# Side-chain changes in a minibinder against a Crp/Fnr-family regulator

The site on this putative Crp/Fnr-family transcriptional regulator from Xanthobacteraceae posed a problem of mixed chemistry. Its long, mostly helical surface set leucines, an isoleucine and a methionine among polar and charged side chains. A binder had to cover the nonpolar patches without crowding them or stranding a polar group.

Target sequence: MSIEDDIAFLERVPTLALIGREALRVIAISVERYAVPRGQALFREGDAADCAYVVVHGTFSVTRGNDEATRRPGQATRVGSTALLGEMALLTDTKRPATATALEDAEVLRLPRMVFLRTLESYPEAAHRLTRELTAQINATLAELEKVRRRLEAIDGEPRP

Starting binder, with 63 residues and two helices: MRRLTRELDREQRRFRRLQRALAPASGDGSSVRARIAILRALYRAYYALPELREELLAAARAA

The two are predicted to dock like this:
């Protein structure tokens, strides 16, 4: 795949699209391509995390909770091409909150946190766009949560503070 | 139910504090580290709220 094809692919990933084509060129040059055989875990819950992955092709199961057998079986989310896995690690030093397992032979691009941070430092407009979008999405989510809270209070008869 | 309401209130307060911090940081070009730190906190909040939403929706279905 050419660099231009890699950039065009990365533009299809919603979070990365916000960064802009100039910044995505730097990312495209820096990502590493990995094959992930069916059944192999890309990462496991609790692992130290220093990168995210973009799914090029194949399907991954993303499961939360260490005890699938004792929790709700089938709580797995399935993701495919253009999904960004482990994205919390791009900005924060954190542990994997879930296990990602390939459900078929798959291919991913590895995006290290250091590459992402350097890109944001070099392209301040990308950081500003991401900030504005995250702020807008947080506002929208809080409004949604307030509606759900009011419905629950009406059902339970709970007094409003 | 009470736990979820307290968590929502806590997240709302954190977000308001972040919004207030953003205004001066966005006007100061010398604060690349400050911009990344605020972005990091926004990113954490962005992922915490969907988890809270799923818990609240699950509680609504059980009721």
């Amino acid at each position: 795949m050419s660099i231009e094809d890699d950039i065009a692919f990365l533009e299809r990933v919603p979070t990365l699209a916000l960064i802009g084509r100039e910044a995505l060129r730097v990312i495209a040059i820096s990502v590493e391509r990995y094959a992930v055989p069916r059944g192999q875990a890309l990462f496991r819950e609790g692992d130290a995390a220093d990168c995210a992955y973009v799914v090029v092709h194949g399907t991954f199961s993303v499961t939360r909770g260490n005890d699938e057998a004792t929790r709700r079986p089938g709580q797995a989310t399935r993701v495919g091409s253009t999904a960004l896995l482990g994205e919390m690690a791009l900005l924060t030093d954190t542990k994997r909150p879930a296990t990602a397992t390939a459900l078929e032979d798959a291919e991913v691009l590895r995006l290290p946190r250091m590459v992402f941070l350097r890109t944001l430092e070099s392209y301040p407009e990308a950081a500003h766009r991401l900030t504005r979008e995250l702020t807008a999405q947080i506002n929208a989510t809080l409004a949604e949560l307030e509606k759900v809270r009011r419905r629950l209070e009406a059902i339970d008869g709970e007094p409003r503070p | 139910m009470r736990r979820l309401t307290r968590e929502l209130d806590r997240e709302q307060r954190r977000f308001r504090r972040l919004q207030r911090a953003l205004a001066p940081a966005s006007g100061d070009g010398s604060s690349v580290r400050a911009r990344i730190a605020i972005l990091r906190a926004l990113y954490r909040a962005y992922y915490a709220l969907p988890e809270l939403r799923e818990e609240l929706l699950a509680a609504a279905r059980a009721a």

Nothing was measured: the structures were modelled, and each effect on binding was a computational judgment of the modelled interface. Every trial altered the working design, the best binder up to that point. Residues numbered above 63 belong to the target.

## F15Y+L22F+Y43F

In the binder's first helix, F15 touched target T135, I138, N139 and L142, and L22 touched T131. In the second, Y43 met E87, M88, L91 and L134 and hydrogen-bonded to the E87 backbone. For this variant, the predicted strength of binding shrank. Y15 bonded to N139 but left T135, F22 stayed on T131, and F43 lost M88 and the backbone bond. Either loss could have contributed.

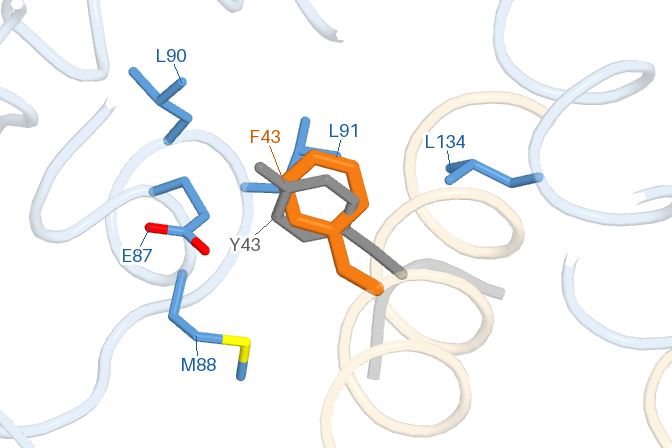
Y43F near target E87, M88, L91 and L134, with the old side chain gray, the new one orange and target residues blue. Here and below, any dashes link polar atoms that lie close in one sampled model; some don't hold up in repeat predictions, and the text doesn't count them.

## V32I+R35H+Y43A

Along the second helix, V32 touched target E121, R35 touched H128, and Y43 lay against E87, M88, L91 and L134. This variant was expected to bind far more tightly and became the working design. I32 moved to P124, H35 added a hydrogen bond to T131, and A43 kept only L91. Removing the bulky ring may have let the helix settle, although no change was tested alone.

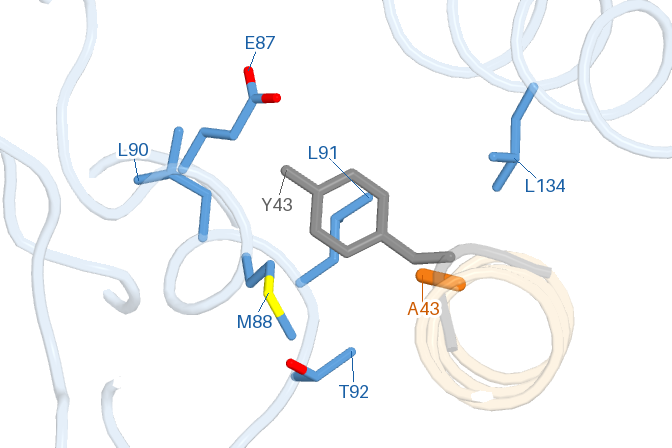
Y43A near target E87, M88, L91, T92 and L134.

## L49A

L49, in the second helix, rested against target T141 and L142. When alanine was introduced there, predicted binding declined sharply. A49 made no steady contact, suggesting that a methyl group was too short to cover this patch.

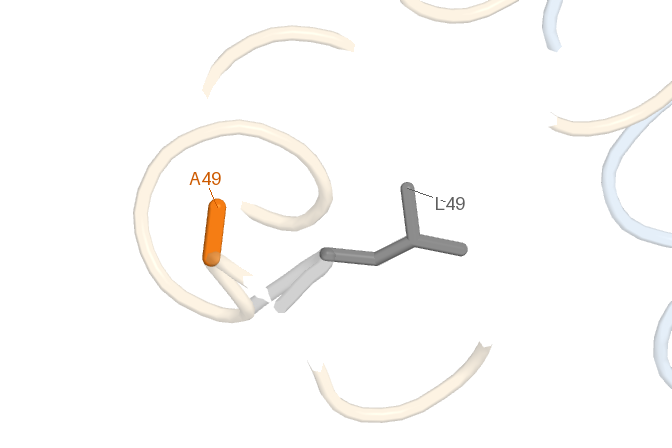
L49A, with the old binder laid onto the new pose and no target residue near enough to draw.

## F15Y+L22E+Y47V

F15 lay along target T135 to L142, L22 touched T131, and second-helix Y47 covered M88 and T92. The computed strength of binding fell. Y15 again traded T135 for a bond to N139, E22 remained at T131, and V47 kept only M88. Added polarity and reduced coverage were both plausible costs.

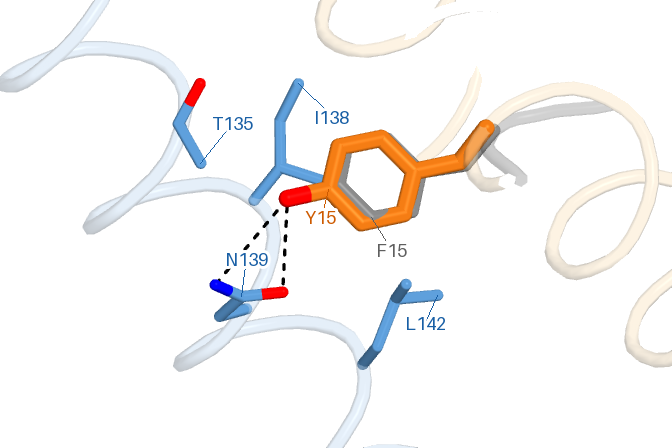
F15Y near target T135, I138, N139 and L142.

## L22A

L22 had a single target partner, T131. The alanine variant was expected to bind about as tightly as the working design, which was retained. A22 only grazed T131, while binder H35 gained a hydrogen bond to H128. The leucine's contact appeared dispensable.

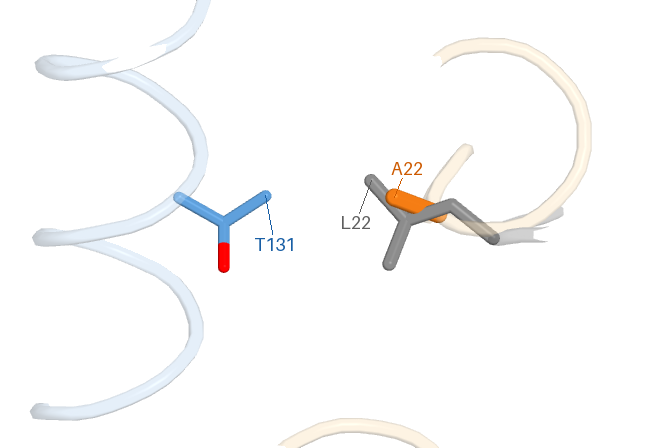
L22A beside target T131.

## L39G

L39, in the second helix, touched target L91, L130 and T131. With glycine introduced, predicted binding held roughly steady, and the change was not kept. G39 merely brushed T131 and L134, and binder L49 lost its contacts, while Q19 gained a bond to N139. The contacts did not explain this tolerance.

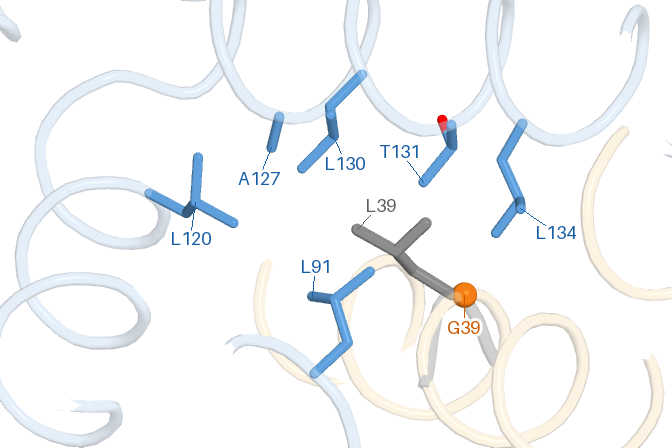
L39G near target L91, L130, T131 and L134.

## L8I+I32N+L49I

First-helix L8 touched target L145 and R149, I32 touched P124, and L49 met T141 and L142. The modelled strength of binding decreased. N32 bonded to the backbone of L120 and E121, but I8 lost L145 and I49 lost L142. Isoleucine branches nearer the backbone than leucine and may have reached these target leucines less well.

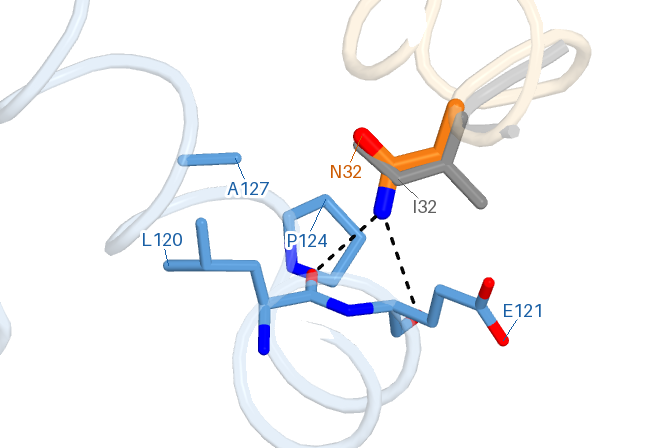
I32N near target L120, E121, P124 and A127.

## R33F+L49F

R33, in the second helix, scarcely reached target E121, while L49 sat against T141 and L142. This variant was expected to bind far more weakly. The model found no reliable bound arrangement, so new contacts could not be assigned. Crowding by the ring at 49 was possible, but so was a cost from losing the arginine.

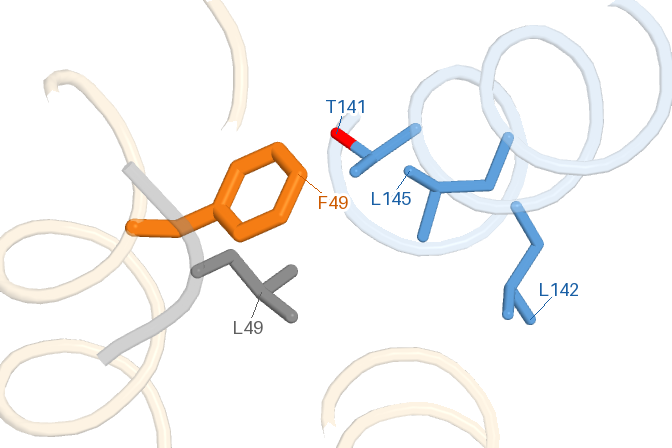
L49F near target T141, L142 and L145.

## A43F+Y46L+L49Y

In the second helix, A43 touched target L91, Y46 lay over L134, Q137 and I138 with a bond to Q137, and L49 met T141 and L142. When all three were replaced, predicted binding declined steeply, and the binder's placement became uncertain. Adding two rings while removing another may have spoiled the fit of this helix face.

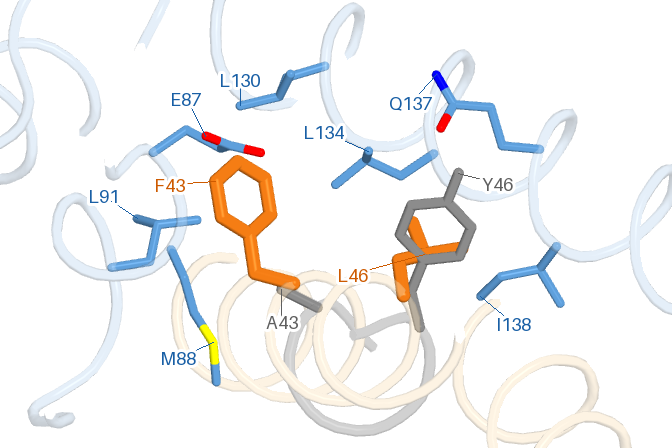
Y46L and A43F near target E87, M88, L91, L134, Q137 and I138.

## L8I+F15H

L8 touched target L145 and R149, and F15 spanned T135, I138, N139 and L142. The predicted strength of binding dropped. I8 kept both partners this time, whereas H15 retained only I138. The smaller, more polar ring was the likelier cause, though it was not isolated.

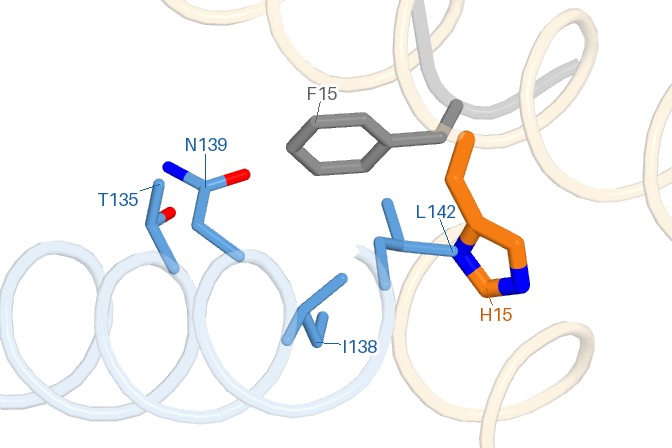
F15H near target T135, I138, N139 and L142.

## L56R

L56, late in the second helix, touched target L145. The arginine variant was expected to bind more weakly. R56 shifted to V148, and binder Y46 lost its bond to Q137 while L49 lost its contacts. A charged group probably suited this nonpolar patch poorly, particularly with target R149 nearby.

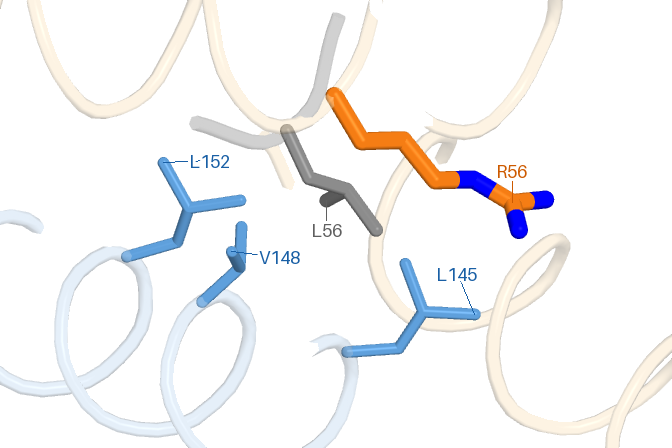
L56R near target L145, V148 and L152.

## T5Y

T5, early in the first helix, touched only target R149. When tyrosine was introduced, predicted binding improved, and the change entered the working design. Y5 reached R149, L152 and E153, and binder E54 gained a salt bridge to R64. The ring probably covered leucine and the aliphatic parts of charged side chains beyond threonine's reach.

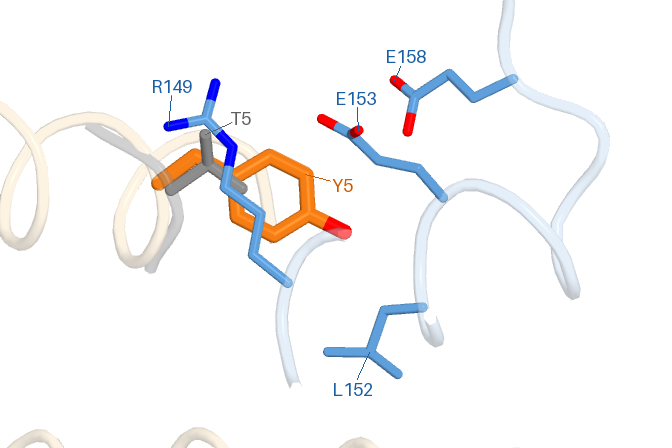
T5Y near target R149, L152, E153 and E158.

## Y46F

Y46 lay over target L134, Q137 and I138. With phenylalanine there, the computed strength of binding persisted almost unchanged, and the working design kept tyrosine. F46 held the same partners, suggesting that the hydroxyl added little.

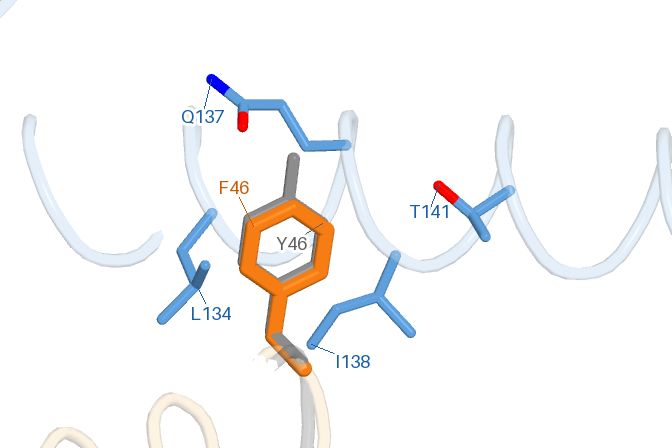
Y46F near target L134, Q137, I138 and T141.

## L22K+L39K+A59L

L22 touched target T131, L39 met L91, L130 and T131, and A59, near the binder's C terminus, grazed L152. This variant was expected to bind much more weakly, and no dependable complex emerged. Position 39 had tolerated losing its side chain, but burying a charge among leucines could be costlier. The other changes may also have contributed.

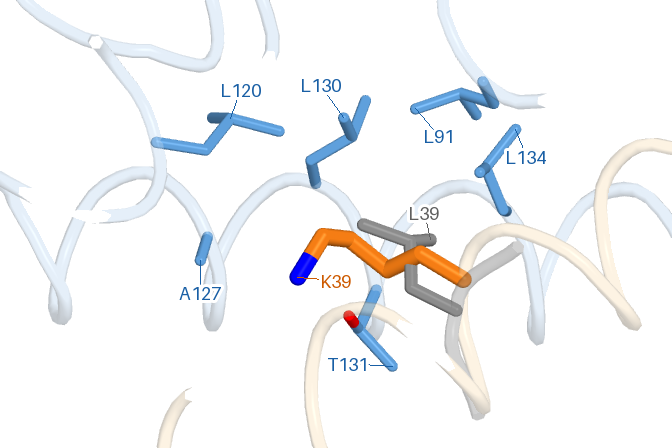
L39K near target L91, L120, L130, T131 and L134.

## L42Y

L42, in the second helix, touched target L134 and I138. When tyrosine was introduced, modelled binding declined. Y42 kept both partners and hydrogen-bonded to T135, but binder F15 lost T135 and N139, and H35 lost A127. The larger side chain apparently gained its bond at its neighbours' expense.

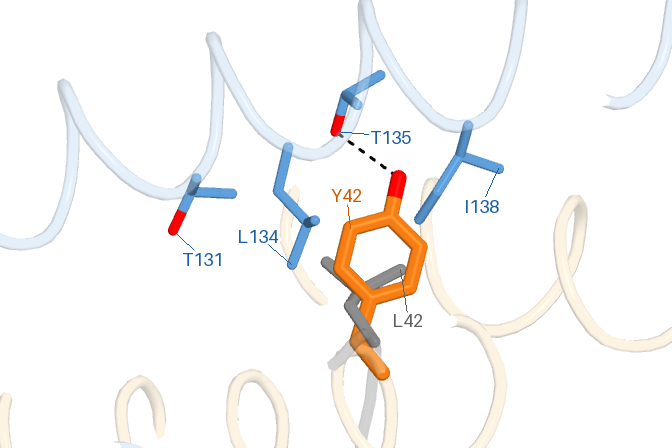
L42Y near target T131, L134, T135 and I138.

## F15Y+Y46F

F15 touched target T135, I138, N139 and L142, while Y46 covered L134, Q137 and I138. The predicted strength of binding diminished. F46 kept its partners and Y15 bonded to N139 and the T135 backbone, but the salt bridge from binder E54 to R64 disappeared. Because Y46F alone had been neutral, F15Y was the probable cause. Its hydroxyl may have shifted the fit or cost more to desolvate than its bonds repaid.

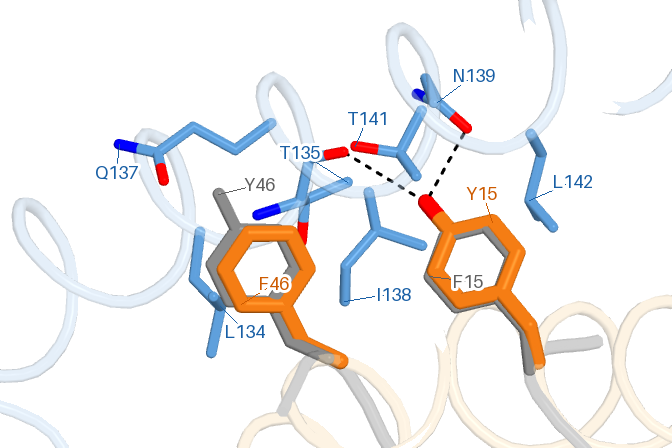
F15Y and Y46F near target L134, T135, Q137, I138, N139 and L142.

## L56M+A60L

Toward the end of the second helix, L56 touched target L145 and A60 touched L152. This variant was expected to bind more tightly and became the working design. M56 spanned L145, V148 and R149, L60 met R151 and L152, and binder Y5 gained a bond to the E153 backbone. Longer nonpolar side chains plausibly covered this stretch more fully, though their separate contributions were unknown.

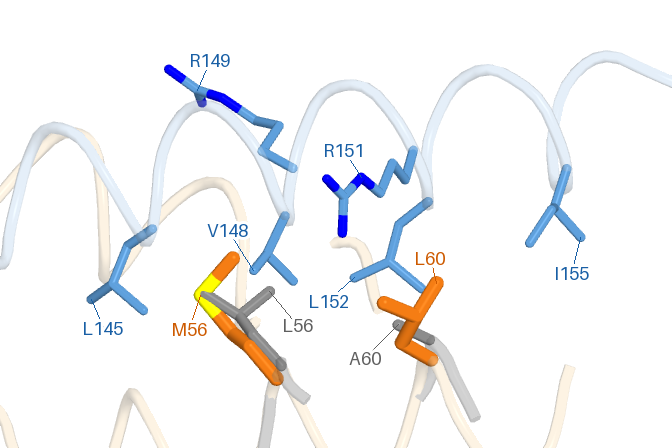
L56M and A60L near target L145, V148, R149, R151, L152 and I155.

## The resulting design and the target's preferences

The best design carried T5Y+V32I+R35H+Y43A+L56M+A60L. Its interface was modelled with confidence, and it was predicted to bind far more strongly than the starting binder.

Final sequence: MRRLYRELDREQRRFRRLQRALAPASGDGSSIRAHIAILRALARAYYALPELREEMLAALRAA

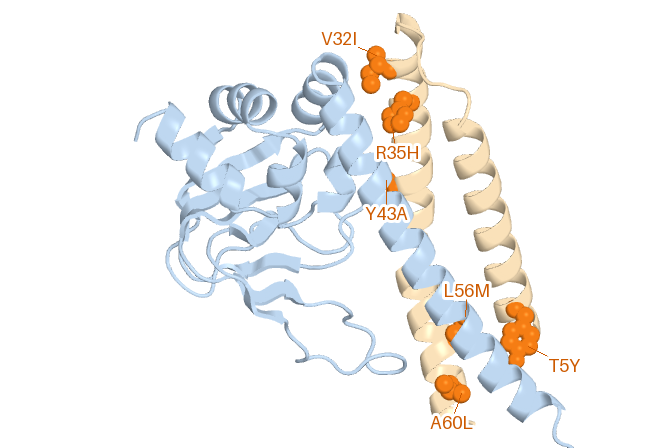
The whole final complex, with the target pale blue, the binder pale orange and side chains that differ from the start as orange spheres.

The predictions favored closely fitted nonpolar side chains along the target helix from L134 to L152. At its centre they favored the binder's F15, L42 and L49 against I138, T141 and L142, with either tyrosine or phenylalanine at 46. Leucine at 49 had the strongest support, since alanine alone was very costly and every combination that replaced it also fared worse.

Near target L145 to E153, the predictions favored greater reach, supplied by Y5 and the pair M56 and L60. Across target L91, P124 and T131, they favored a small A43 together with I32 and a hydrogen-bonding H35, supported only as a group. Binder positions 22 and 39 each tolerated truncation.

The predictions argued against arginine at 56, tyrosine at 42 and probably polar rings at 15. Rings at 49 and lysine at 39 were suspect, though tested only in combinations. Extra hydrogen bonds did not by themselves signal tighter predicted binding, which seemed to depend more on covering nonpolar surface without displacing neighbouring side chains.